Interviewer: The target is the fructose PTS transporter subunit IIA from Gammaproteobacteria: MNIASLLSPKSVLCKHSSSSKKRLLEDMAEYICKQYTELDSNTVFRALISREKLGSTSIGNGIAIPHCRIPQCNKTIGMLVTLDQGIEFNAIDNQNVDIIFTLLVPEGANDKHLQTLACIAETLSNDVILNNIRHAQQSEELLQVLQ

The starting design is a 73-residue minibinder: MKFLKLKFKVEGEDFVLFLPAKSKKEGPAVVLKEEEEPHFFPIERLSENKFRVKIKFEGKEYEVEVENPEIVN

The predicted pose of the binder on its target:
């Protein structure tokens, strides 16, 4: 699959500012829930934080893929953020994270959701794609890198 | 798109590895203990059908060779 299919122009933020993992996840939850009003921002935020407590969602090289199941979620929702300054994410390679792809999935997920996570990780492990993501200066440009 | 699904055991517990069939030689892949949340752990492709996966389980690190993938759509 092309992971751009999980995104829309309104679910991409380029060069966002955040000081911490917790603040970032809170900001992302708020932003997503402005676009998907059936979802509750506090519920999404708590689910993302709870998943992080089981182990960092960083995959190395400055990339994290936060993900969780949301009961009110009726389809898979993606959001891509790049940061103007990398933040601490408890990454195994001790690199600050500046690329975050968040995935919200319906409760009752199956192998399809695992396959989606695998596609995101594979795409974001491509050095050419990463270089283009980091050079994007605005959201439209960033979305086009994945298209 | 085709995916590879590989089942393996660590300390008697069942795990599943997921990755795209045409994935790169090394990098992060999706791993989960059955019925638990997925995690990302590094893998190295040893051959077309064989992988080495490095996982952290209950505070300990393991390297496991897994093979004979199931192809899933």
């Amino acid at each position: 699959m092309n992971i751009a299919s999980l995104l829309s122009p309104k679910s991409v933020l380029c060069k966002h500012s955040s000081s911490s993992k917790k603040r970032l996840l809170e900001d992302m939850a708020e932003y997503i829930c402005k676009q998907y009003t059936e979802l509750d921002s506090n519920t999404v935020f708590r689910a993302l934080i709870s998943r992080e407590k089981l182990g960092s969602t960083s995959i190395g090289n400055g990339i994290a893929i936060p993900h969780c199941r949301i009961p009110q979620c009726n389809k898979t929702i993606g959001m891509l953020v790049t940061l103007d300054q990398g933040i601490e994410f408890n990454a195994i390679d001790n690199q600050n994270v500046d690329i975050i792809f968040t995935l919200l999935v319906p409760e009752g997920a199956n192998d399809k959701h695992l396959q989606t996570l695998a596609c995101i990780a594979e795409t974001l492990s491509n050095d050419v794609i990463l270089n283009n993501i980091r050079h994007a200066q605005q959201s439209e440009e960033l979305l086009q890198v994945l298209q | 798109m085709k995916f590879l699904k590989l089942k393996f055991k660590v300390e008697g517990e069942d795990f599943v590895l997921f990755l795209p069939a045409k994935s790169k030689k090394e990098g992060p892949a999706v791993v989960l203990k059955e019925e638990e949340e997925p995690h990302f752990f590094p893998i190295e492709r040893l051959s077309e059908n064989k992988f080495r996966v490095k996982i952290k389980f209950e505070g300990k690190e393991y390297e496991v060779e897994v093979e004979n993938p199931e192809i899933v759509n």

Where do they meet?

Designer: The binder's strands lie against the target's helix spanning D111 to E122 and reach I59 and I65. A binder loop approaches the target's R51, L54, H67 and R69. All structures and outcomes here are predictions, not laboratory measurements. Each trial is compared with the best design so far, the parent sequence.

Interviewer: What does F3L do in the binder's first strand?

Designer: It ranks lower. Phenylalanine rests against the target's Q115, A118 and C119, while leucine misses A118. Other contacts loosen too, including the salt bridge from binder K24 to target E122. The ring's reach probably matters.

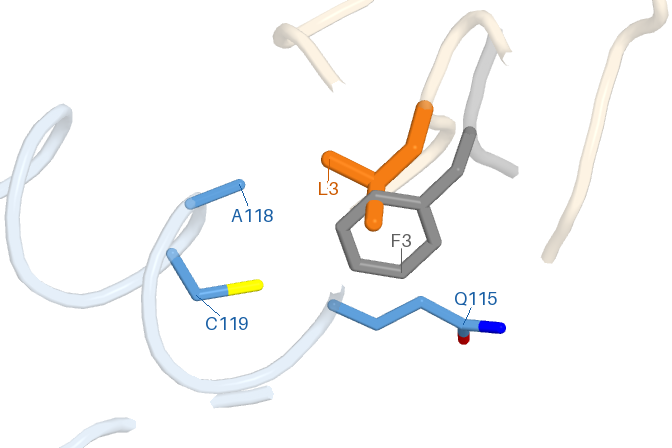
F3L beside target Q115, A118 and C119, with the old side chain gray, the new orange and the target's residues blue. Each close-up shows one of several predicted models, with close polar atoms joined by dashes; the description keeps to bonds found in a majority of the models.

Interviewer: And E37Y, in the loop?

Designer: That also ranks lower. Tyrosine still lies against the target's R51 and L54, but replaces glutamate's salt bridge to R69 with plain packing. A bulky, neutral ring may suit these arginines less than an acid does.

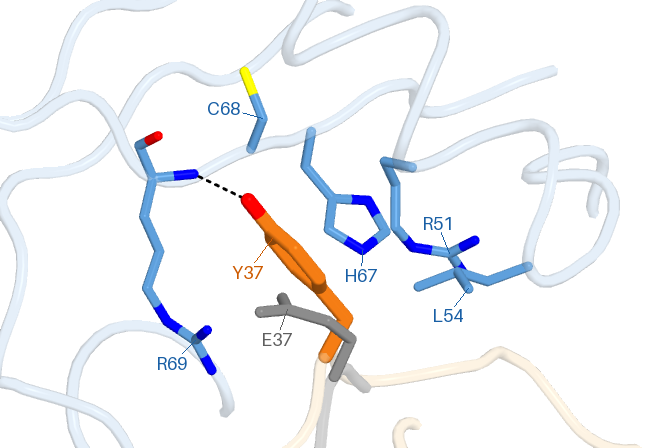
E37Y among target R51, L54, H67, C68 and R69.

Interviewer: How does K22N fare?

Designer: Lower. The loop lysine only grazes target E122, and asparagine makes no lasting contact. Binder S23 takes over from K24 at E122, with a hydrogen bond instead of a salt bridge, but the cause of the drop is unclear.

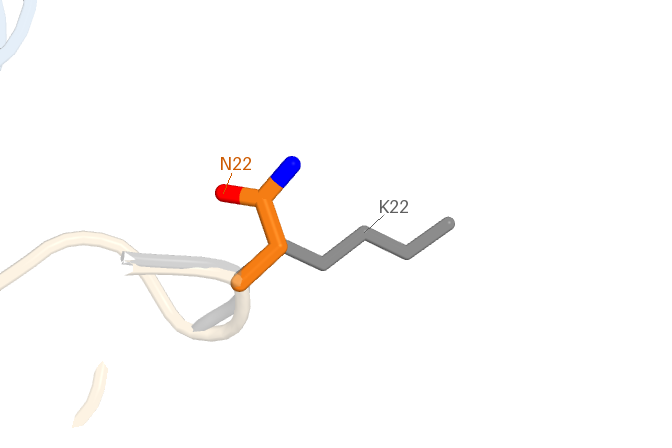
K22N, with no target residue near enough to draw.

Interviewer: What about P38L?

Designer: The swap ranks lower. Leucine keeps proline's packing on target L114 and L117 and its backbone hydrogen bond to R51, but loses the one to H67. Binder E37 also lets go of target R69. Proline's rigidity may hold this loop in position.

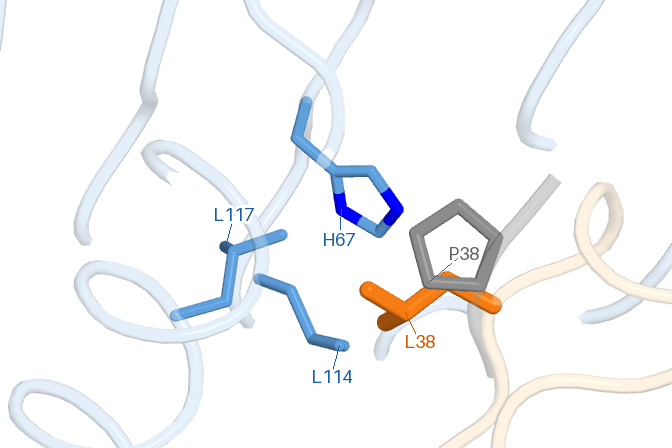
P38L near target H67, L114 and L117.

Interviewer: And P28I, in the third strand?

Designer: It ranks higher and joins the parent sequence. Proline touches target I59; isoleucine adds A121, while binder F40 shifts from target A121 to T57. A branched, strand-favoring side chain plausibly fits this hydrophobic patch better. Binder K24 loses its salt bridge here too, so that pairing seems dispensable.

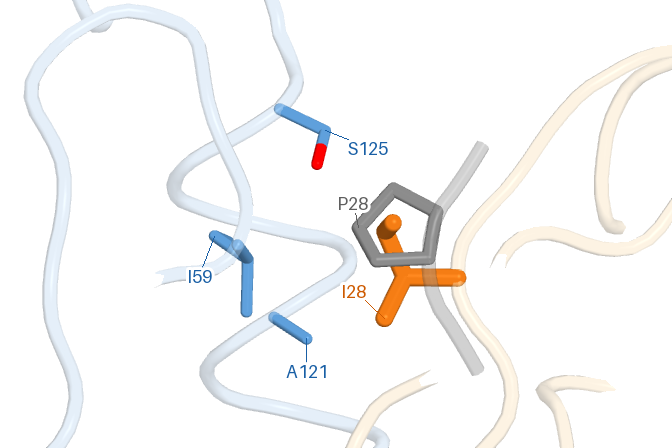
P28I with target I59, A121 and S125.

Interviewer: How does E37Y do with I28 in place?

Designer: Again it ranks lower. Tyrosine adds target C68 and R69 to the existing contacts with R51 and L54. This parent's glutamate shows no salt bridge, so breaking one cannot explain both trials. Bulk or lost charge may be responsible.

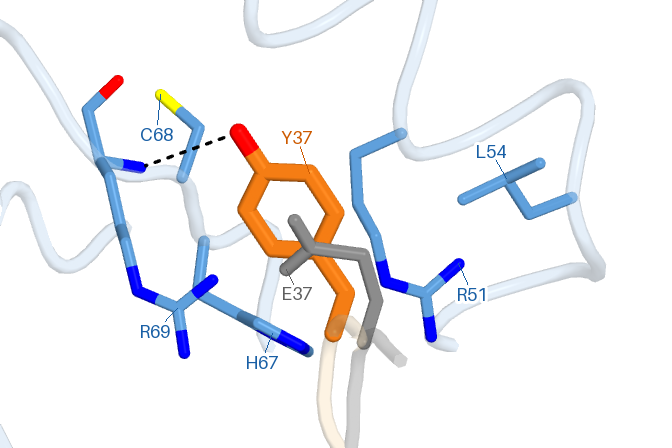
E37Y in the I28 design, near target R51, L54, H67, C68 and R69.

Interviewer: What if K22E reverses a charge?

Designer: The ranking is about the same, so lysine stays. It has no stable contact in this parent, and glutamate merely brushes target E122. A positive charge seems unnecessary here.

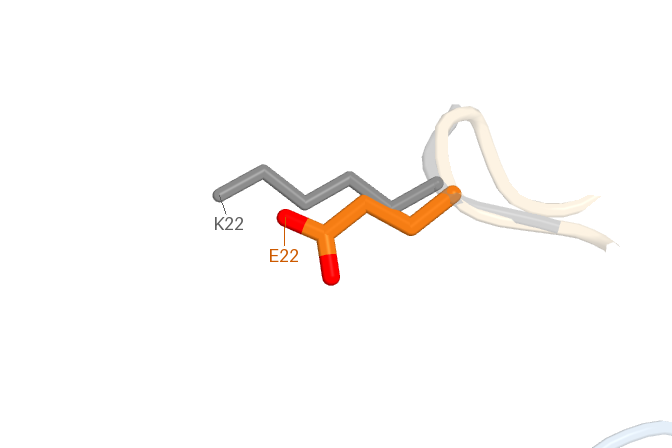
K22E, with no target residue within drawing range.

Interviewer: What happens with V30L, in the third strand?

Designer: It ranks lower. Valine nestles against the target's L114, L117 and A118. Leucine loses A118, and binder P38 comes off target L117, suggesting that the longer side chain disturbs a close fit.

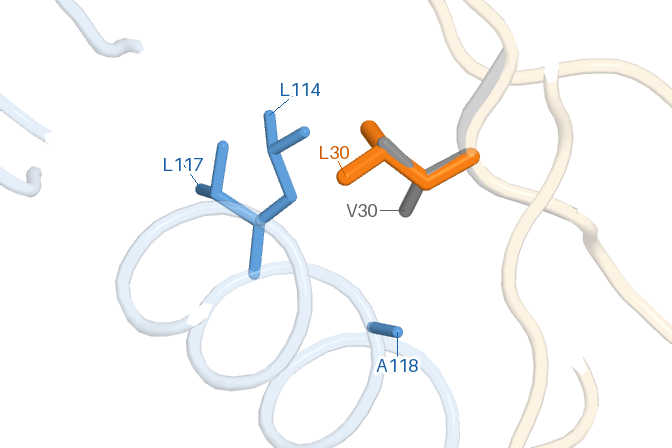
V30L against target L114, L117 and A118.

Interviewer: And V30W?

Designer: Far lower. The prediction finds no reliable placement for the binder, so there are no new contacts to read. Tryptophan is probably too large for valine's space.

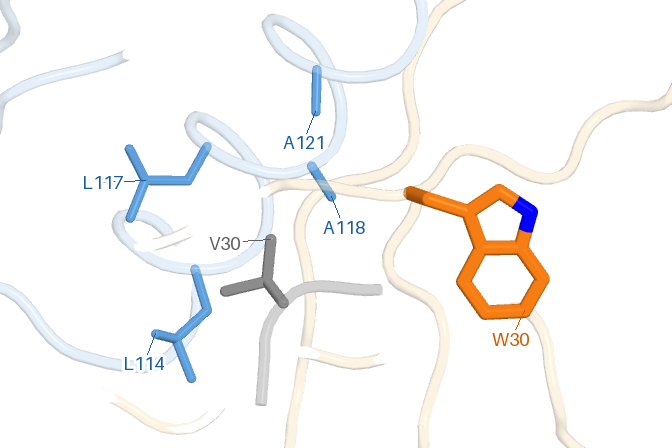
V30W laid onto the earlier design's pose, with target L114, L117, A118 and A121.

Interviewer: How about H39Y, in the fourth strand?

Designer: This trial ranks lower. Both rings pack against target R51 and L54, but histidine hydrogen-bonds to R51, whereas tyrosine bonds to L54's backbone. The link to the arginine may be the more useful one.

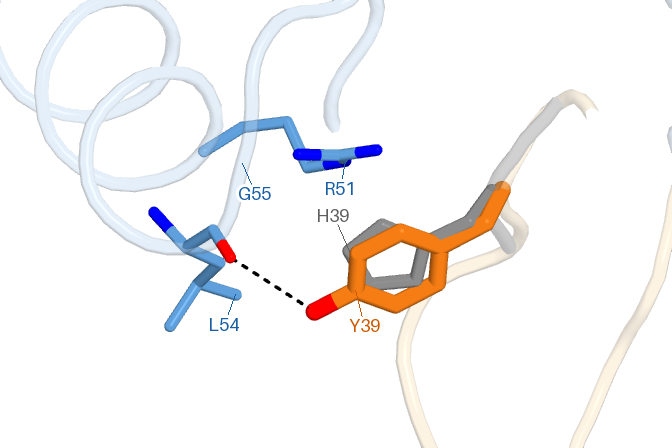
H39Y beside target R51, L54 and G55.

Interviewer: What does F3Y change?

Designer: The ranking holds about level, and phenylalanine stays. Tyrosine covers the same target residues, Q115, A118 and C119. Taken with the leucine result, that points to the aromatic ring as the useful feature.

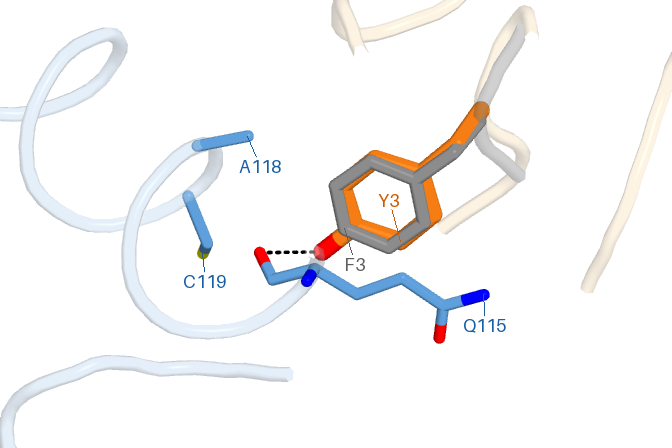
F3Y over target Q115, A118 and C119.

Interviewer: And V30T?

Designer: It ranks lower. Threonine keeps target L114 but loses L117 and A118, and new contacts from the binder's loop do not compensate. It is shaped like valine, so its polar hydroxyl is the likely mismatch on this hydrophobic surface.

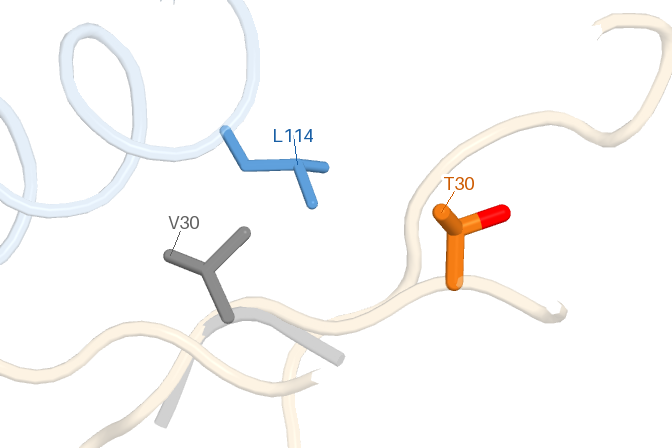
V30T near target L114, with the old binder laid onto the new pose.

Interviewer: What about L19Y, in the second strand?

Designer: It ranks much the same and is not kept. Leucine scarcely reaches target A118 and tyrosine makes no consistent contact, so this position seems peripheral.

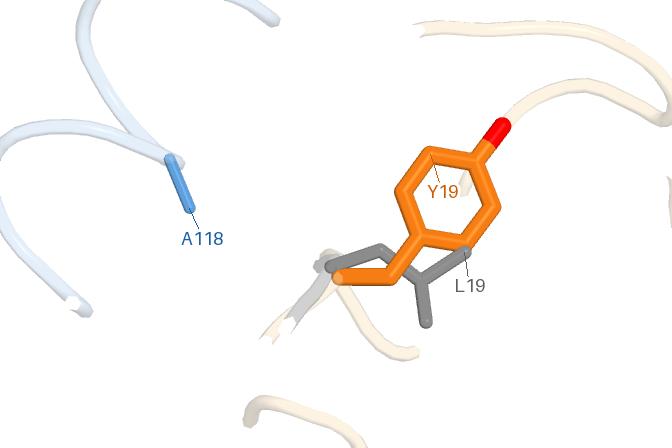
L19Y near target A118.

Interviewer: How does V30I compare?

Designer: It ranks lower, although isoleucine touches target L114, L117 and A118 just as valine does. The contacts do not explain it; even one extra carbon may crowd the site.

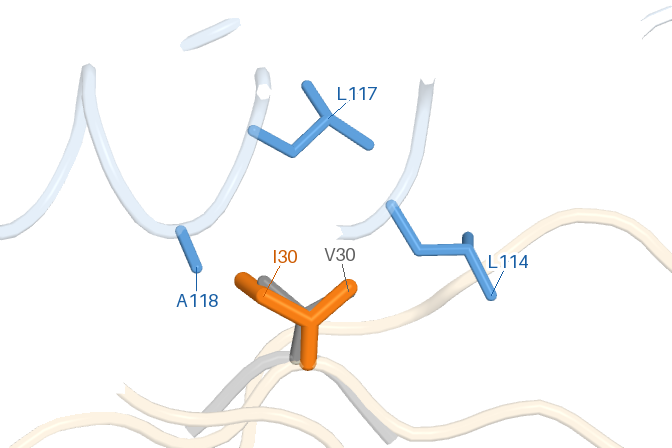
V30I against target L114, L117 and A118.

Interviewer: And P38N?

Designer: That ranks far lower, with no dependable binding arrangement predicted. Proline packs on target H67, L114 and L117 while its backbone bonds to R51 and H67. Asparagine offers neither its rigidity nor its nonpolar surface, and either loss could matter.

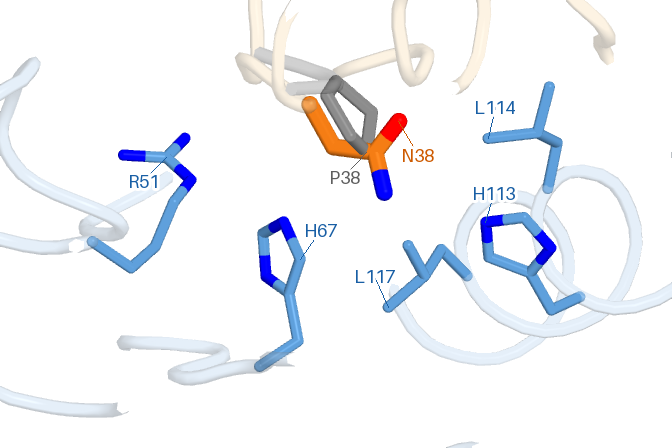
P38N with target R51, H67, H113, L114 and L117.

Interviewer: What comes of F18I, in the second strand?

Designer: It ranks higher and is carried forward. Isoleucine retains target L114 and Q115 but leaves D111, and binder F3 slips off target C119. Extra contact is therefore not the reason. Perhaps a smaller side chain seats better, or the ring was a poor neighbor for the aspartate.

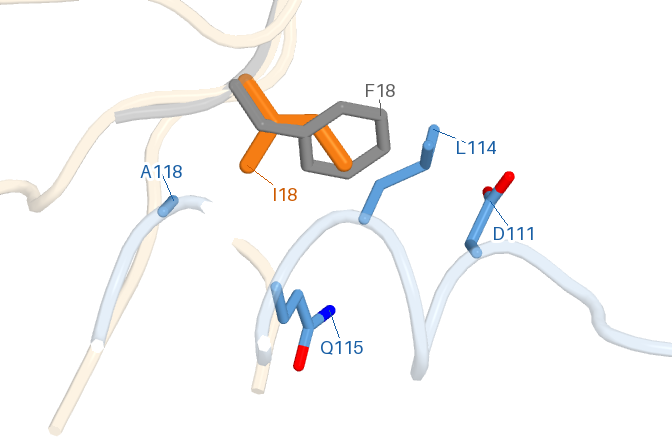
F18I with target D111, L114, Q115 and A118.

Interviewer: And the shorter acid, E37D?

Designer: There is no real change in rank, so glutamate remains. Aspartate keeps target R51 and L54 and forms a salt bridge with R69. Either acid seems to suit, but the bridge brings no evident gain.

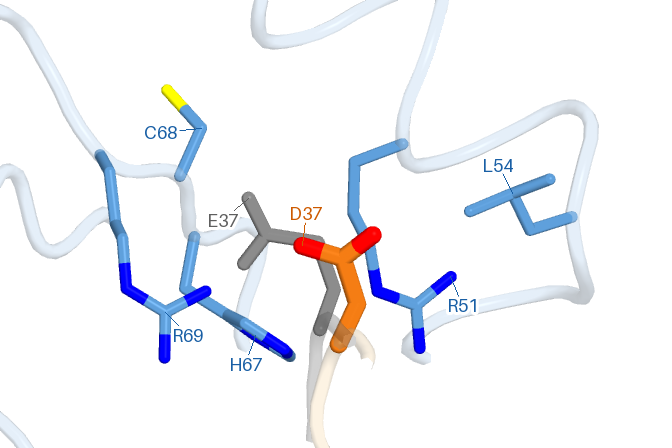
E37D among target R51, L54, H67, C68 and R69.

Interviewer: What does P20A do in the second strand?

Designer: It ranks higher and enters the parent sequence. Alanine keeps proline's contacts with target A118 and E122 and adds A121, which binder I28 gives up. Binder F3 regains target C119, and binder I18 moves from target Q115 to A118. A small residue with a free backbone NH may let the strand settle against the helix.

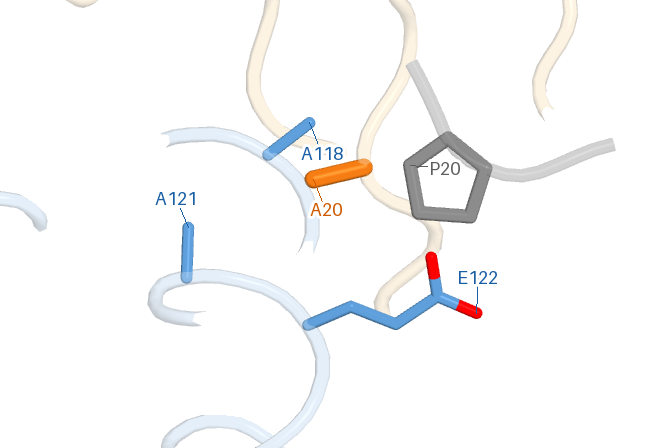
P20A near target A118, A121 and E122, with the old binder laid onto the new pose.

Interviewer: Which design is best overall?

Designer: The one combining P28I, F18I and P20A. It ranks far higher than the start, with a confidently predicted interface. Its sequence is: MKFLKLKFKVEGEDFVLILAAKSKKEGIAVVLKEEEEPHFFPIERLSENKFRVKIKFEGKEYEVEVENPEIVN

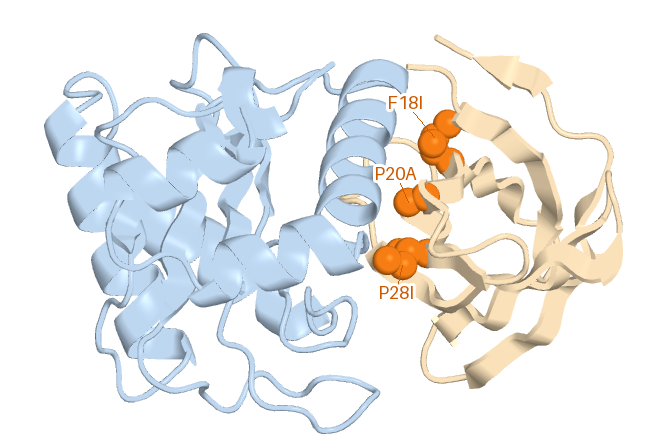
The final complex, with the target pale blue, the binder pale orange and side chains that differ from the start as orange spheres.

Interviewer: So what does this target want from a binder?

Designer: The predictions favor closely fitted nonpolar side chains along its helix, around L114, L117, A118 and A121. On the binder, that means valine at 30, isoleucine at 18, alanine at 20 and an aromatic ring at 3. Binder I28 and F40 cover target I59, though F40 is untested.

Near the target's R51, H67 and R69, they favor an acid at binder position 37, proline at 38 and histidine at 39. They argue against larger or polar residues at 30, leucine at 3, tyrosine at 37 or 39, and replacing P38. Prolines at 20 and 28 rank below their replacements, so proline seems to belong in the loop rather than in those strands.